The surface we want to cover is one face of a β-sheet. It is rich in tryptophan and tyrosine, with aliphatic side chains between them and charged residues scattered around. It belongs to an RHS repeat domain-containing protein from Pectobacterium aquaticum, and the sequence here may be one domain of it. The binder is an 82-residue minibinder that sits on this face mainly through its second and third helices. Every structure and every outcome you will hear about comes from a prediction model, not from an experiment.

Target sequence: LQRTPDGGETRFEWVDNQLVAETDPLGGRTAYQRNDWGQVTEVTLPDGATHHYAYDDNGQLLAYIDPLGSEWHYQRNAAGQVVEVNDPEGREWLYRYGDTGQLSTVIGPD

Starting binder: REITLNPDDYGLDGFTSEAEASAAFQKLLDDLYEAYEDGEGSNEEIIEALRSLLVLAINYDGNDNAHLIIRIHALIEEIERQ

Backbone model:
Amino acid sequence: LQRTPDGGETRFEWVDNQLVAETDPLGGRTAYQRNDWGQVTEVTLPDGATHHYAYDDNGQLLAYIDPLGSEWHYQRNAAGQVVEVNDPEGREWLYRYGDTGQLSTVIGPD
Amino acid sequence: REITLNPDDYGLDGFTSEAEASAAFQKLLDDLYEAYEDGEGSNEEIIEALRSLLVLAINYDGNDNAHLIIRIHALIEEIERQ
């Protein structure tokens, strides 16, 4: 009979050098699903809620979908920087960048 | 406590590794959450900073930001319910 009163550790599970799950000290497990390119497409939190991610042909994040099916979409410029975020209600947030690549302006839906 | 969007003020550029970048994004999120909880700055300023953080993290190539994205969206929604 073995007893391990060790409740203070976070445990990690790896497959092919990619993290697939972690279990917090209270036993809550977060799981990750990935596409063939190793990118996370789904996170399952300890409460069972699932969060989803879609990527464009360049491998950059295109969309985030919450457990209720609400979607955020991201538009990028030729440099790959996000220039627009569309929230689930269709509101638009615009982003502009300076000559050195720094974020310079945020313009909300109003 | 002052919340700013300048990446140089938060060390959000010039990273030498994915671990360094991830830690910087997480620290800024934690700082913004603390500012919200402590009532430092306006909720509008904190939300603006959170939206900027989200975009900067998404723009950063080579880091898996899936969990960070969840946390940022959740905090924005929580603040907007106020």

In the starting model, helix 2 of the binder lays Arg51 against the target's Trp93, Val55 against Val82 and Tyr95, and Ile58 against Leu61, Tyr74 and Val82. Asn59 hydrogen-bonds to Tyr97 and to the backbone of Val82. From helix 3, Ala66, Ile69, Ile70 and His73 cover a patch running from Val40 to Trp72. Asp64, in the loop between these helices, pairs with the target's Arg34. This design is our first reference.

## Mutant 1: positions 51 and 70

Here we have glutamate in place of Arg51 and phenylalanine in place of Ile70. The mutant ranks far lower than the reference. Ile70 sits against the target's Val43, His51 and Tyr53; Phe70 lands on Thr30 and Leu45 instead, and the whole pose shifts. Glu51 still reaches Trp93 and adds Trp72. Perhaps the bulkier phenylalanine does not fit where isoleucine did.

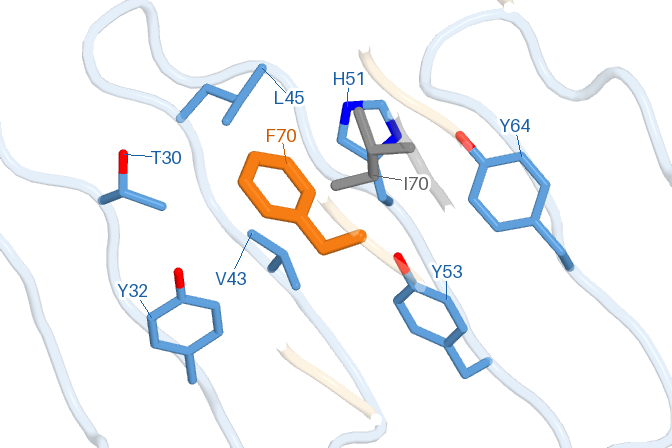
Phenylalanine in place of Ile70 (old side chain gray, new one orange) near the target's Val43, Leu45, His51 and Tyr53 (blue). The close-ups each come from a single predicted structure, whose polar contacts are dashed; some don't hold up in repeat predictions, and the text doesn't count them.

## Mutant 2: positions 54, 58 and 69

The substitutions are phenylalanine for Leu54, glutamate for Ile58 and phenylalanine for Ile69. In silico, this mutant underperforms the reference by a wide margin. The model finds no pose it can trust, so there are no new contacts to read. Before the change, Ile58 nestles against the target's Leu61, Tyr74 and Val82, and Ile69 against Tyr53 and Tyr64. A charged glutamate among such apolar neighbors is a plausible problem, though the three changes cannot be separated.

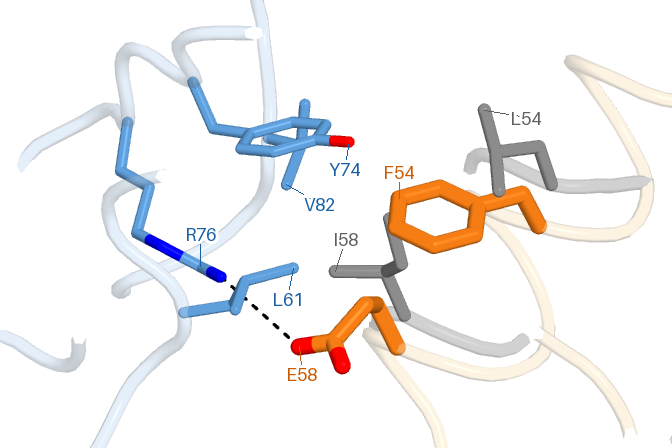
Glutamate in place of Ile58 and phenylalanine in place of Leu54, near the target's Leu61, Tyr74 and Val82.

## Mutant 3: positions 48 and 70

Now arginine replaces Glu48 and asparagine replaces Ile70. This one is expected to be a weaker binder than the reference. Asn70 gains a hydrogen bond to the target's Tyr53 and keeps His51, but gives up Val43. Arg48 finds Trp93, while neighboring Ile69 loses both of its tyrosines as the pose shifts. Polar asparagine is probably a poor partner for an aliphatic spot like Val43.

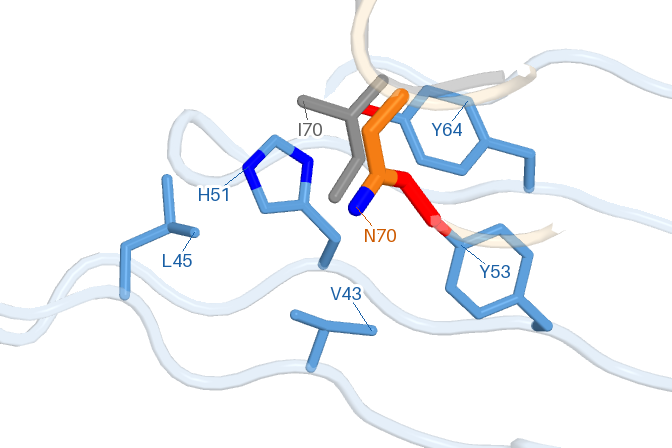
Asparagine in place of Ile70, beside the target's Val43, His51 and Tyr53.

## Mutant 4: positions 64 and 66

We put asparagine in place of Asp64 and arginine in place of Ala66. The pair is predicted to destabilize the complex. Arg66 does well on paper: it keeps Val40, Tyr53 and the backbone hydrogen bond to Tyr53, and adds one to the target's Tyr55. Asn64, however, touches nothing steadily. Asparagine has no charge to offer the target's Arg34, and that lost pairing may be the cost.

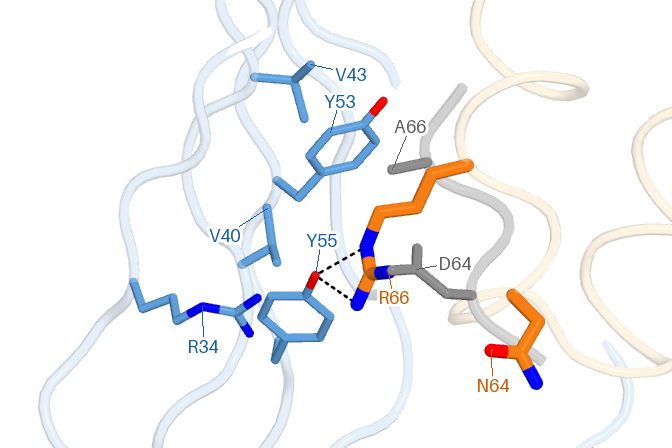
Arginine in place of Ala66 and asparagine in place of Asp64, near the target's Arg34, Tyr53 and Tyr55.

## Mutant 5: positions 48, 56 and 66

This mutant carries alanine for Glu48, lysine for Leu56 and glutamate for Ala66. It ranks about level with the reference, which stays in place. Glu66 keeps everything Ala66 had: Val40, Tyr53 and the backbone hydrogen bond. Lys56 settles on the target's Leu103, which Leu56 only grazed, and Ala48 gives up a faint touch on Val106. With the main contacts intact, a level result is unsurprising.

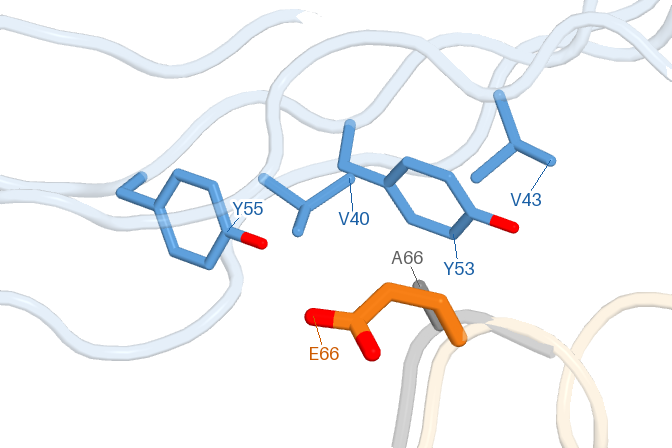
Glutamate in place of Ala66, close to the target's Val40 and Tyr53.

## Mutant 6: positions 51 and 77

Tyrosine goes in place of Arg51, and methionine in place of Glu77. The mutant outperforms the reference in silico and becomes the new reference. Where Arg51 met only Trp93, Tyr51 lies against the target's Trp72, Val85 and Trp93 and hydrogen-bonds to Trp72. Met77 also reaches Trp72, where Glu77 touched nothing. Tyrosine, both aromatic and polar, seems to suit this tryptophan-lined site, but the two changes came together and share the credit.

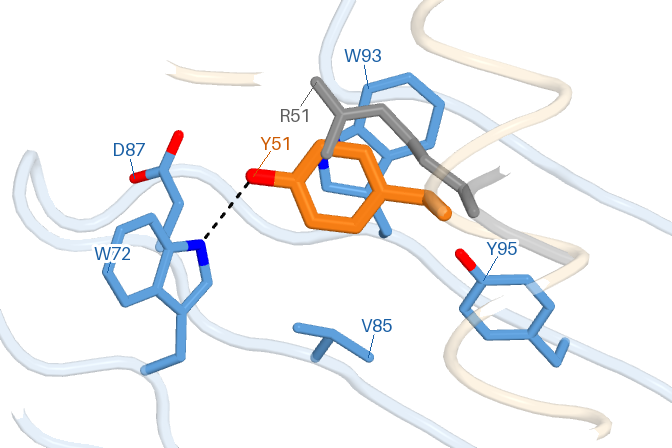
Tyrosine in place of Arg51, facing the target's Trp72, Val85 and Trp93.

## Mutant 7: positions 51, 66 and 73

From the new reference, methionine replaces Tyr51, tryptophan replaces Ala66 and methionine replaces His73. The result ranks lower. Met51 still covers Trp72, Val85 and Trp93, and Trp66 spreads over the target's Tyr32, Val40, Val43 and Tyr53. But two hydrogen bonds vanish, Tyr51 to Trp72 and His73 to Tyr74. Methionine's side chain is a poor substitute for either, which may outweigh the added apolar contact.

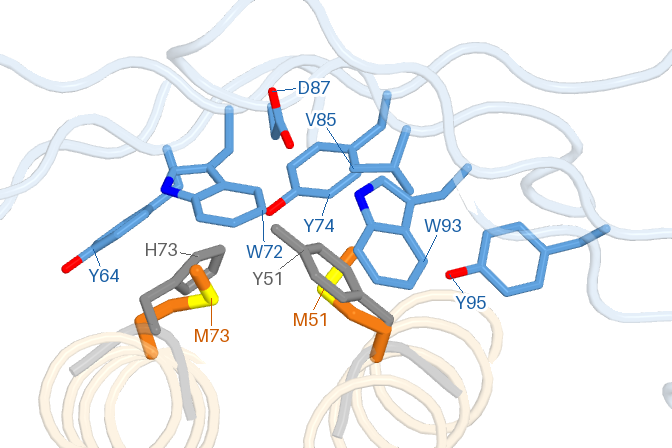
Methionine in place of both Tyr51 and His73, near the target's Trp72, Tyr74 and Trp93.

## Mutant 8: positions 51 and 73

Phenylalanine takes the place of Tyr51, and methionine again replaces His73. This mutant is expected to be a much weaker binder. Phe51 holds on to the target's Trp72 and Trp93 but loses Val85, and the same two hydrogen bonds disappear. Met77 also drops its contact with Trp72. Since phenylalanine is tyrosine without the hydroxyl, lost polarity is a reasonable suspect.

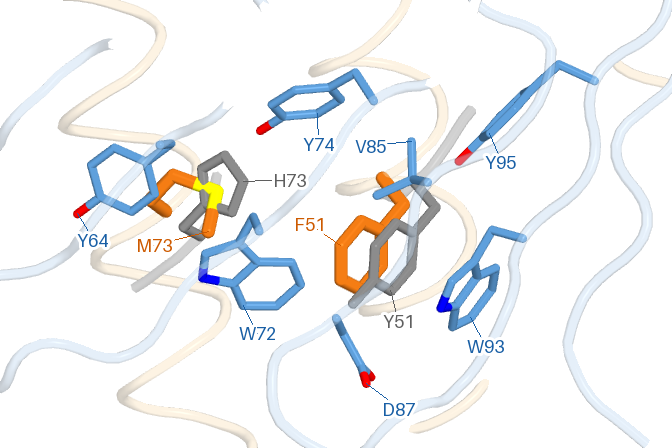
Phenylalanine in place of Tyr51 and methionine in place of His73, near the target's Trp72, Tyr74 and Trp93.

## Mutant 9: positions 11 and 51

Serine stands in for Gly11, and arginine returns in place of Tyr51. The mutant ranks far below the reference. Arg51 forms a salt bridge with the target's Asp87 and keeps both tryptophans, but loses the hydrogen bond to Trp72 and Val85, and the pose shifts. Position 11 has no steady contact either way. Arg51 also sits close to the target's Arg91, and that like charge may offset the salt bridge.

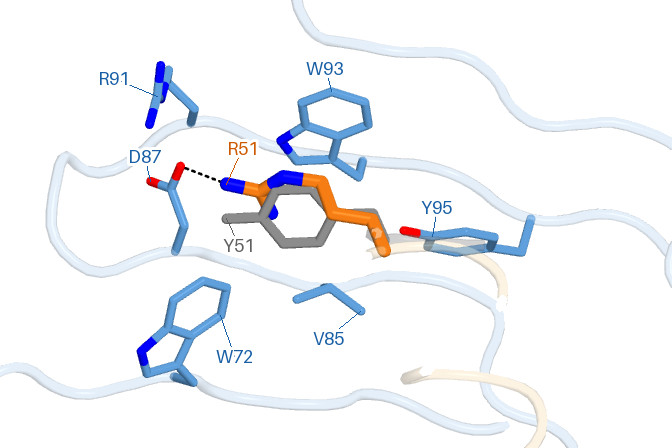
Arginine in place of Tyr51, among the target's Trp72, Asp87, Arg91 and Trp93.

## Mutant 10: positions 70 and 73

The substitutions are leucine for Ile70 and tyrosine for His73. Together they are predicted to destabilize the complex strongly. Yet Leu70 keeps Val43 and His51, and Tyr73 keeps Tyr64, Trp72 and the hydrogen bond to the target's Tyr74. The contacts simply do not explain the drop.

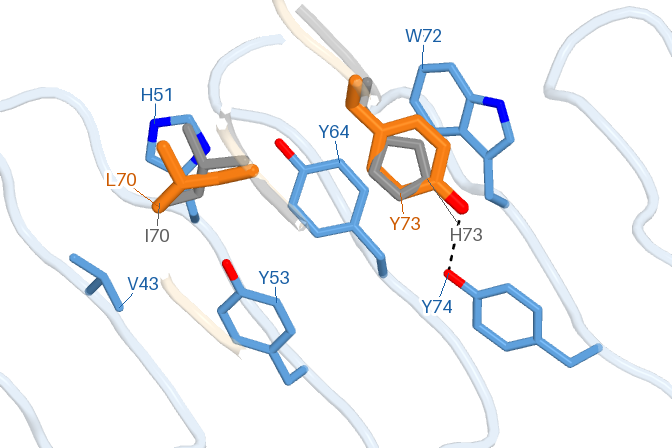
Leucine in place of Ile70 and tyrosine in place of His73, near the target's Val43, His51, Trp72 and Tyr74.

## Mutant 11: positions 47, 48 and 69

Valine replaces Ile47, leucine replaces Glu48 and methionine replaces Ile69. Against the reference the mutant comes out about even, so nothing is carried forward. Val47 stays on the target's Trp93, and Leu48 stays on Trp93 and Val106. Met69 keeps Tyr53 but trades Tyr64 for Leu61. One apolar side chain replacing another at position 69 may explain why so little changes.

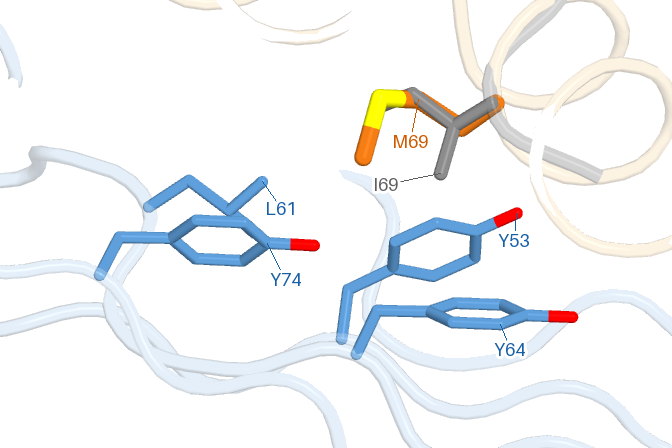
Methionine in place of Ile69, near the target's Tyr53, Leu61 and Tyr64.

## Mutant 12: positions 52, 54 and 70

Alanine replaces both Ser52 and Leu54, and leucine replaces Ile70. This mutant ranks higher and becomes the reference. Leu70 keeps the target's Val43 and His51 and adds Leu45 and Tyr64. Ala52 and Ala54 make little or no contact, much like the residues they replace. At the binder's start, Arg1 gains backbone hydrogen bonds with Gly108 and Asp110. Leucine's apolar reach probably helps, but it also appeared in mutant 10, so it cannot take the credit alone.

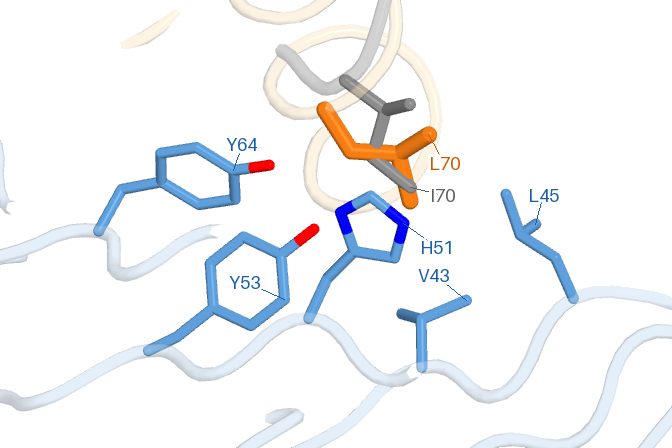
Leucine in place of Ile70, surrounded by the target's Val43, Leu45, His51 and Tyr64.

## Mutant 13: positions 5, 58 and 59

We now have valine for Leu5, glycine for Ile58 and valine for Asn59. The mutant underperforms the reference in silico. Val5 preserves the contacts of Leu5 with the target's Leu103, Ser104 and Val106. Gly58 loses its hold on Leu61 and Tyr74, and Val59 loses the hydrogen bonds to Tyr97 and the backbone of Val82. Valine's side chain cannot hydrogen-bond, which likely contributes.

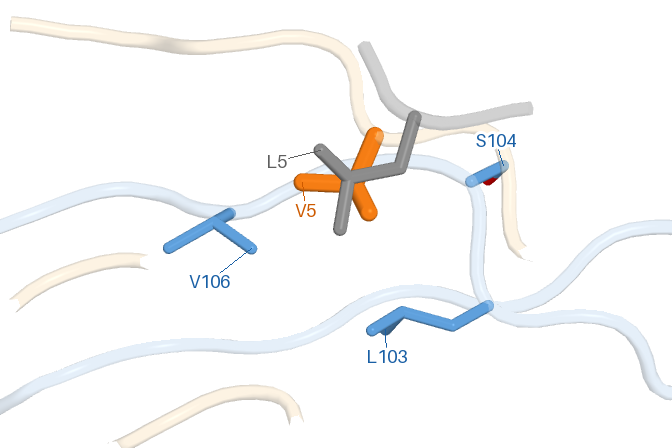
Valine in place of Leu5, beside the target's Leu103, Ser104 and Val106.

## Mutant 14: positions 2 and 58

Arginine goes in for Glu2 and phenylalanine for Ile58. We expect a weaker binder than the reference. Phe58 stays on the target's Leu61 and Tyr74. Arg2 keeps Ile107 but loses Thr105, and backbone hydrogen bonds from Arg1 and Leu5 are lost nearby. Arg2 now sits near the target's Arg96, so repulsion between like charges may be disturbing this edge.

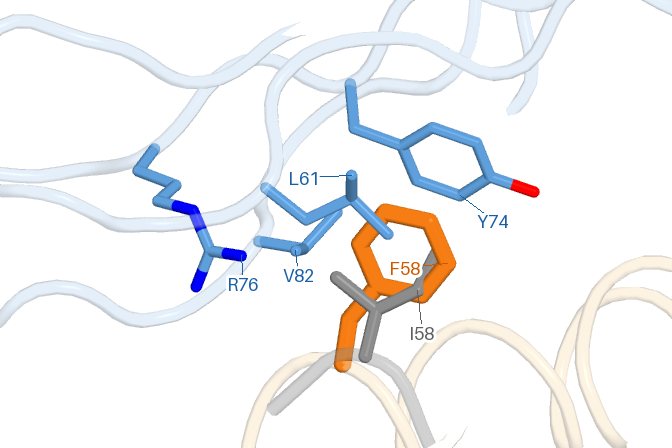
Phenylalanine in place of Ile58, against the target's Leu61 and Tyr74.

## Mutant 15: positions 5, 51 and 63

Here valine replaces Leu5, phenylalanine replaces Tyr51 and lysine replaces Asn63. The mutant ranks lower. Val5 spreads a little further, onto the target's Ser104 and Thr105, and Lys63 touches nothing steadily. Phe51 keeps Trp72 and Trp93 and gains a backbone hydrogen bond to Tyr95, but loses Val85 and the side-chain hydrogen bond to Trp72. As in mutant 8, the missing hydroxyl may matter.

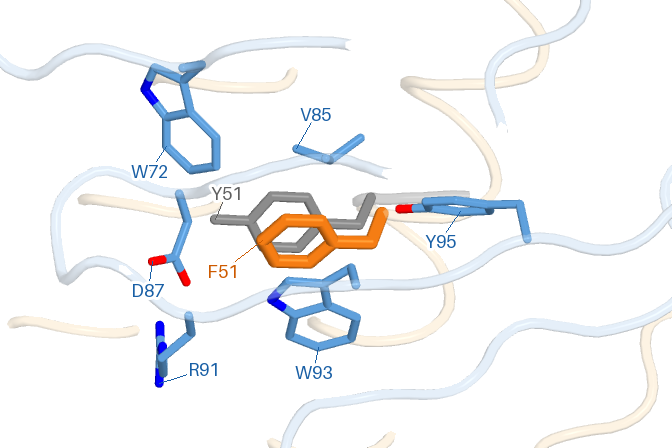
Phenylalanine in place of Tyr51, near the target's Trp72, Val85 and Trp93.

## Mutant 16: positions 2, 5 and 73

Methionine replaces both Glu2 and Leu5, and tryptophan replaces His73. The complex is predicted to be heavily destabilized. Met2 keeps Thr105 and Ile107, while Met5 loses Leu103. Trp73 retains Tyr64, Trp72 and the hydrogen bond to the target's Tyr74, and even lies against that tyrosine. Ile69 lets go of Tyr64. These modest losses do not account for so large a drop.

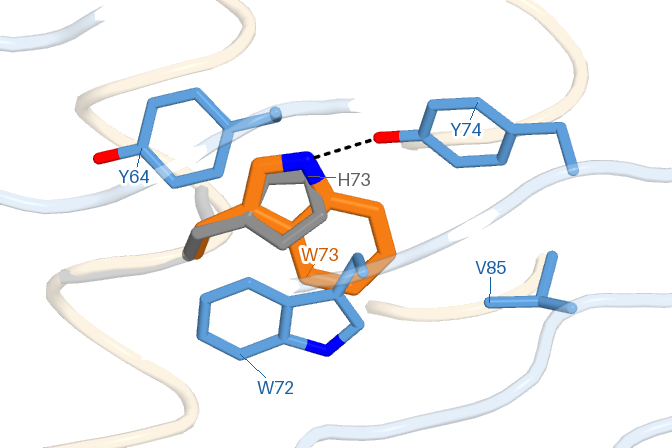
Tryptophan in place of His73, near the target's Tyr64, Trp72 and Tyr74.

## Where the design ends up

The best design is therefore mutant 12, which ranks higher than the starting binder. It carries Tyr51, Ala52, Ala54, Leu70 and Met77.

Final binder: REITLNPDDYGLDGFTSEAEASAAFQKLLDDLYEAYEDGEGSNEEIIEALYALAVLAINYDGNDNAHLILRIHALIMEIERQ

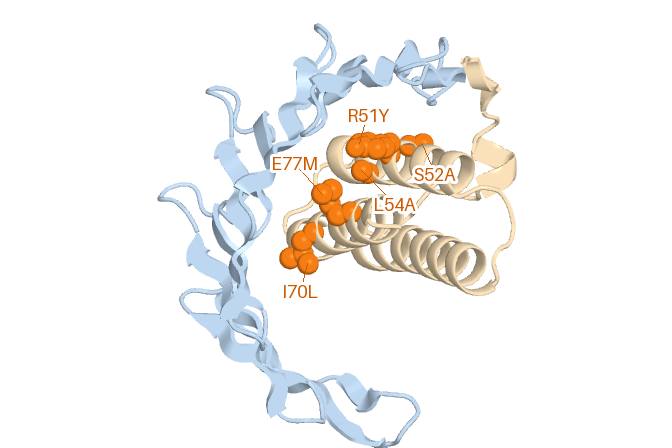
The whole complex, target pale blue and binder pale orange, with Tyr51, Ala52, Ala54, Leu70 and Met77 as orange spheres.

## What this target wants from a binder

On helix 2, the predictions favor tyrosine at position 51, facing the target's Trp72, Val85 and Trp93. Arginine, glutamate, methionine and phenylalanine all appear in lower-ranked designs, though always with other changes. Keep an apolar, mid-sized residue at 58, where isoleucine meets Leu61 and Tyr74; glutamate, glycine and phenylalanine all came in losing combinations. Keep asparagine at 59 for its hydrogen bonds to Val82 and Tyr97.

On helix 3, position 70 wants an aliphatic side chain against Val43 and His51. Leucine is in the best design, while phenylalanine and asparagine sit in losing ones. Position 69 accepts isoleucine or methionine. Histidine is the safest choice at 73: methionine, tyrosine and tryptophan all accompany losses, not always for visible reasons. Position 66 tolerates glutamate, and its backbone does much of the work.

At the binder's first strand, backbone hydrogen bonds run along the target's Ser104 to Asp110. Leucine at 5 and glutamate at 2 remain the favored choices, and a positive charge at 2 risks meeting Arg96.

Above all, avoid placing charge against the apolar patches, or giving up a polar group that already has a partner. Most of these changes were tested in company, so treat each as a lead to test alone.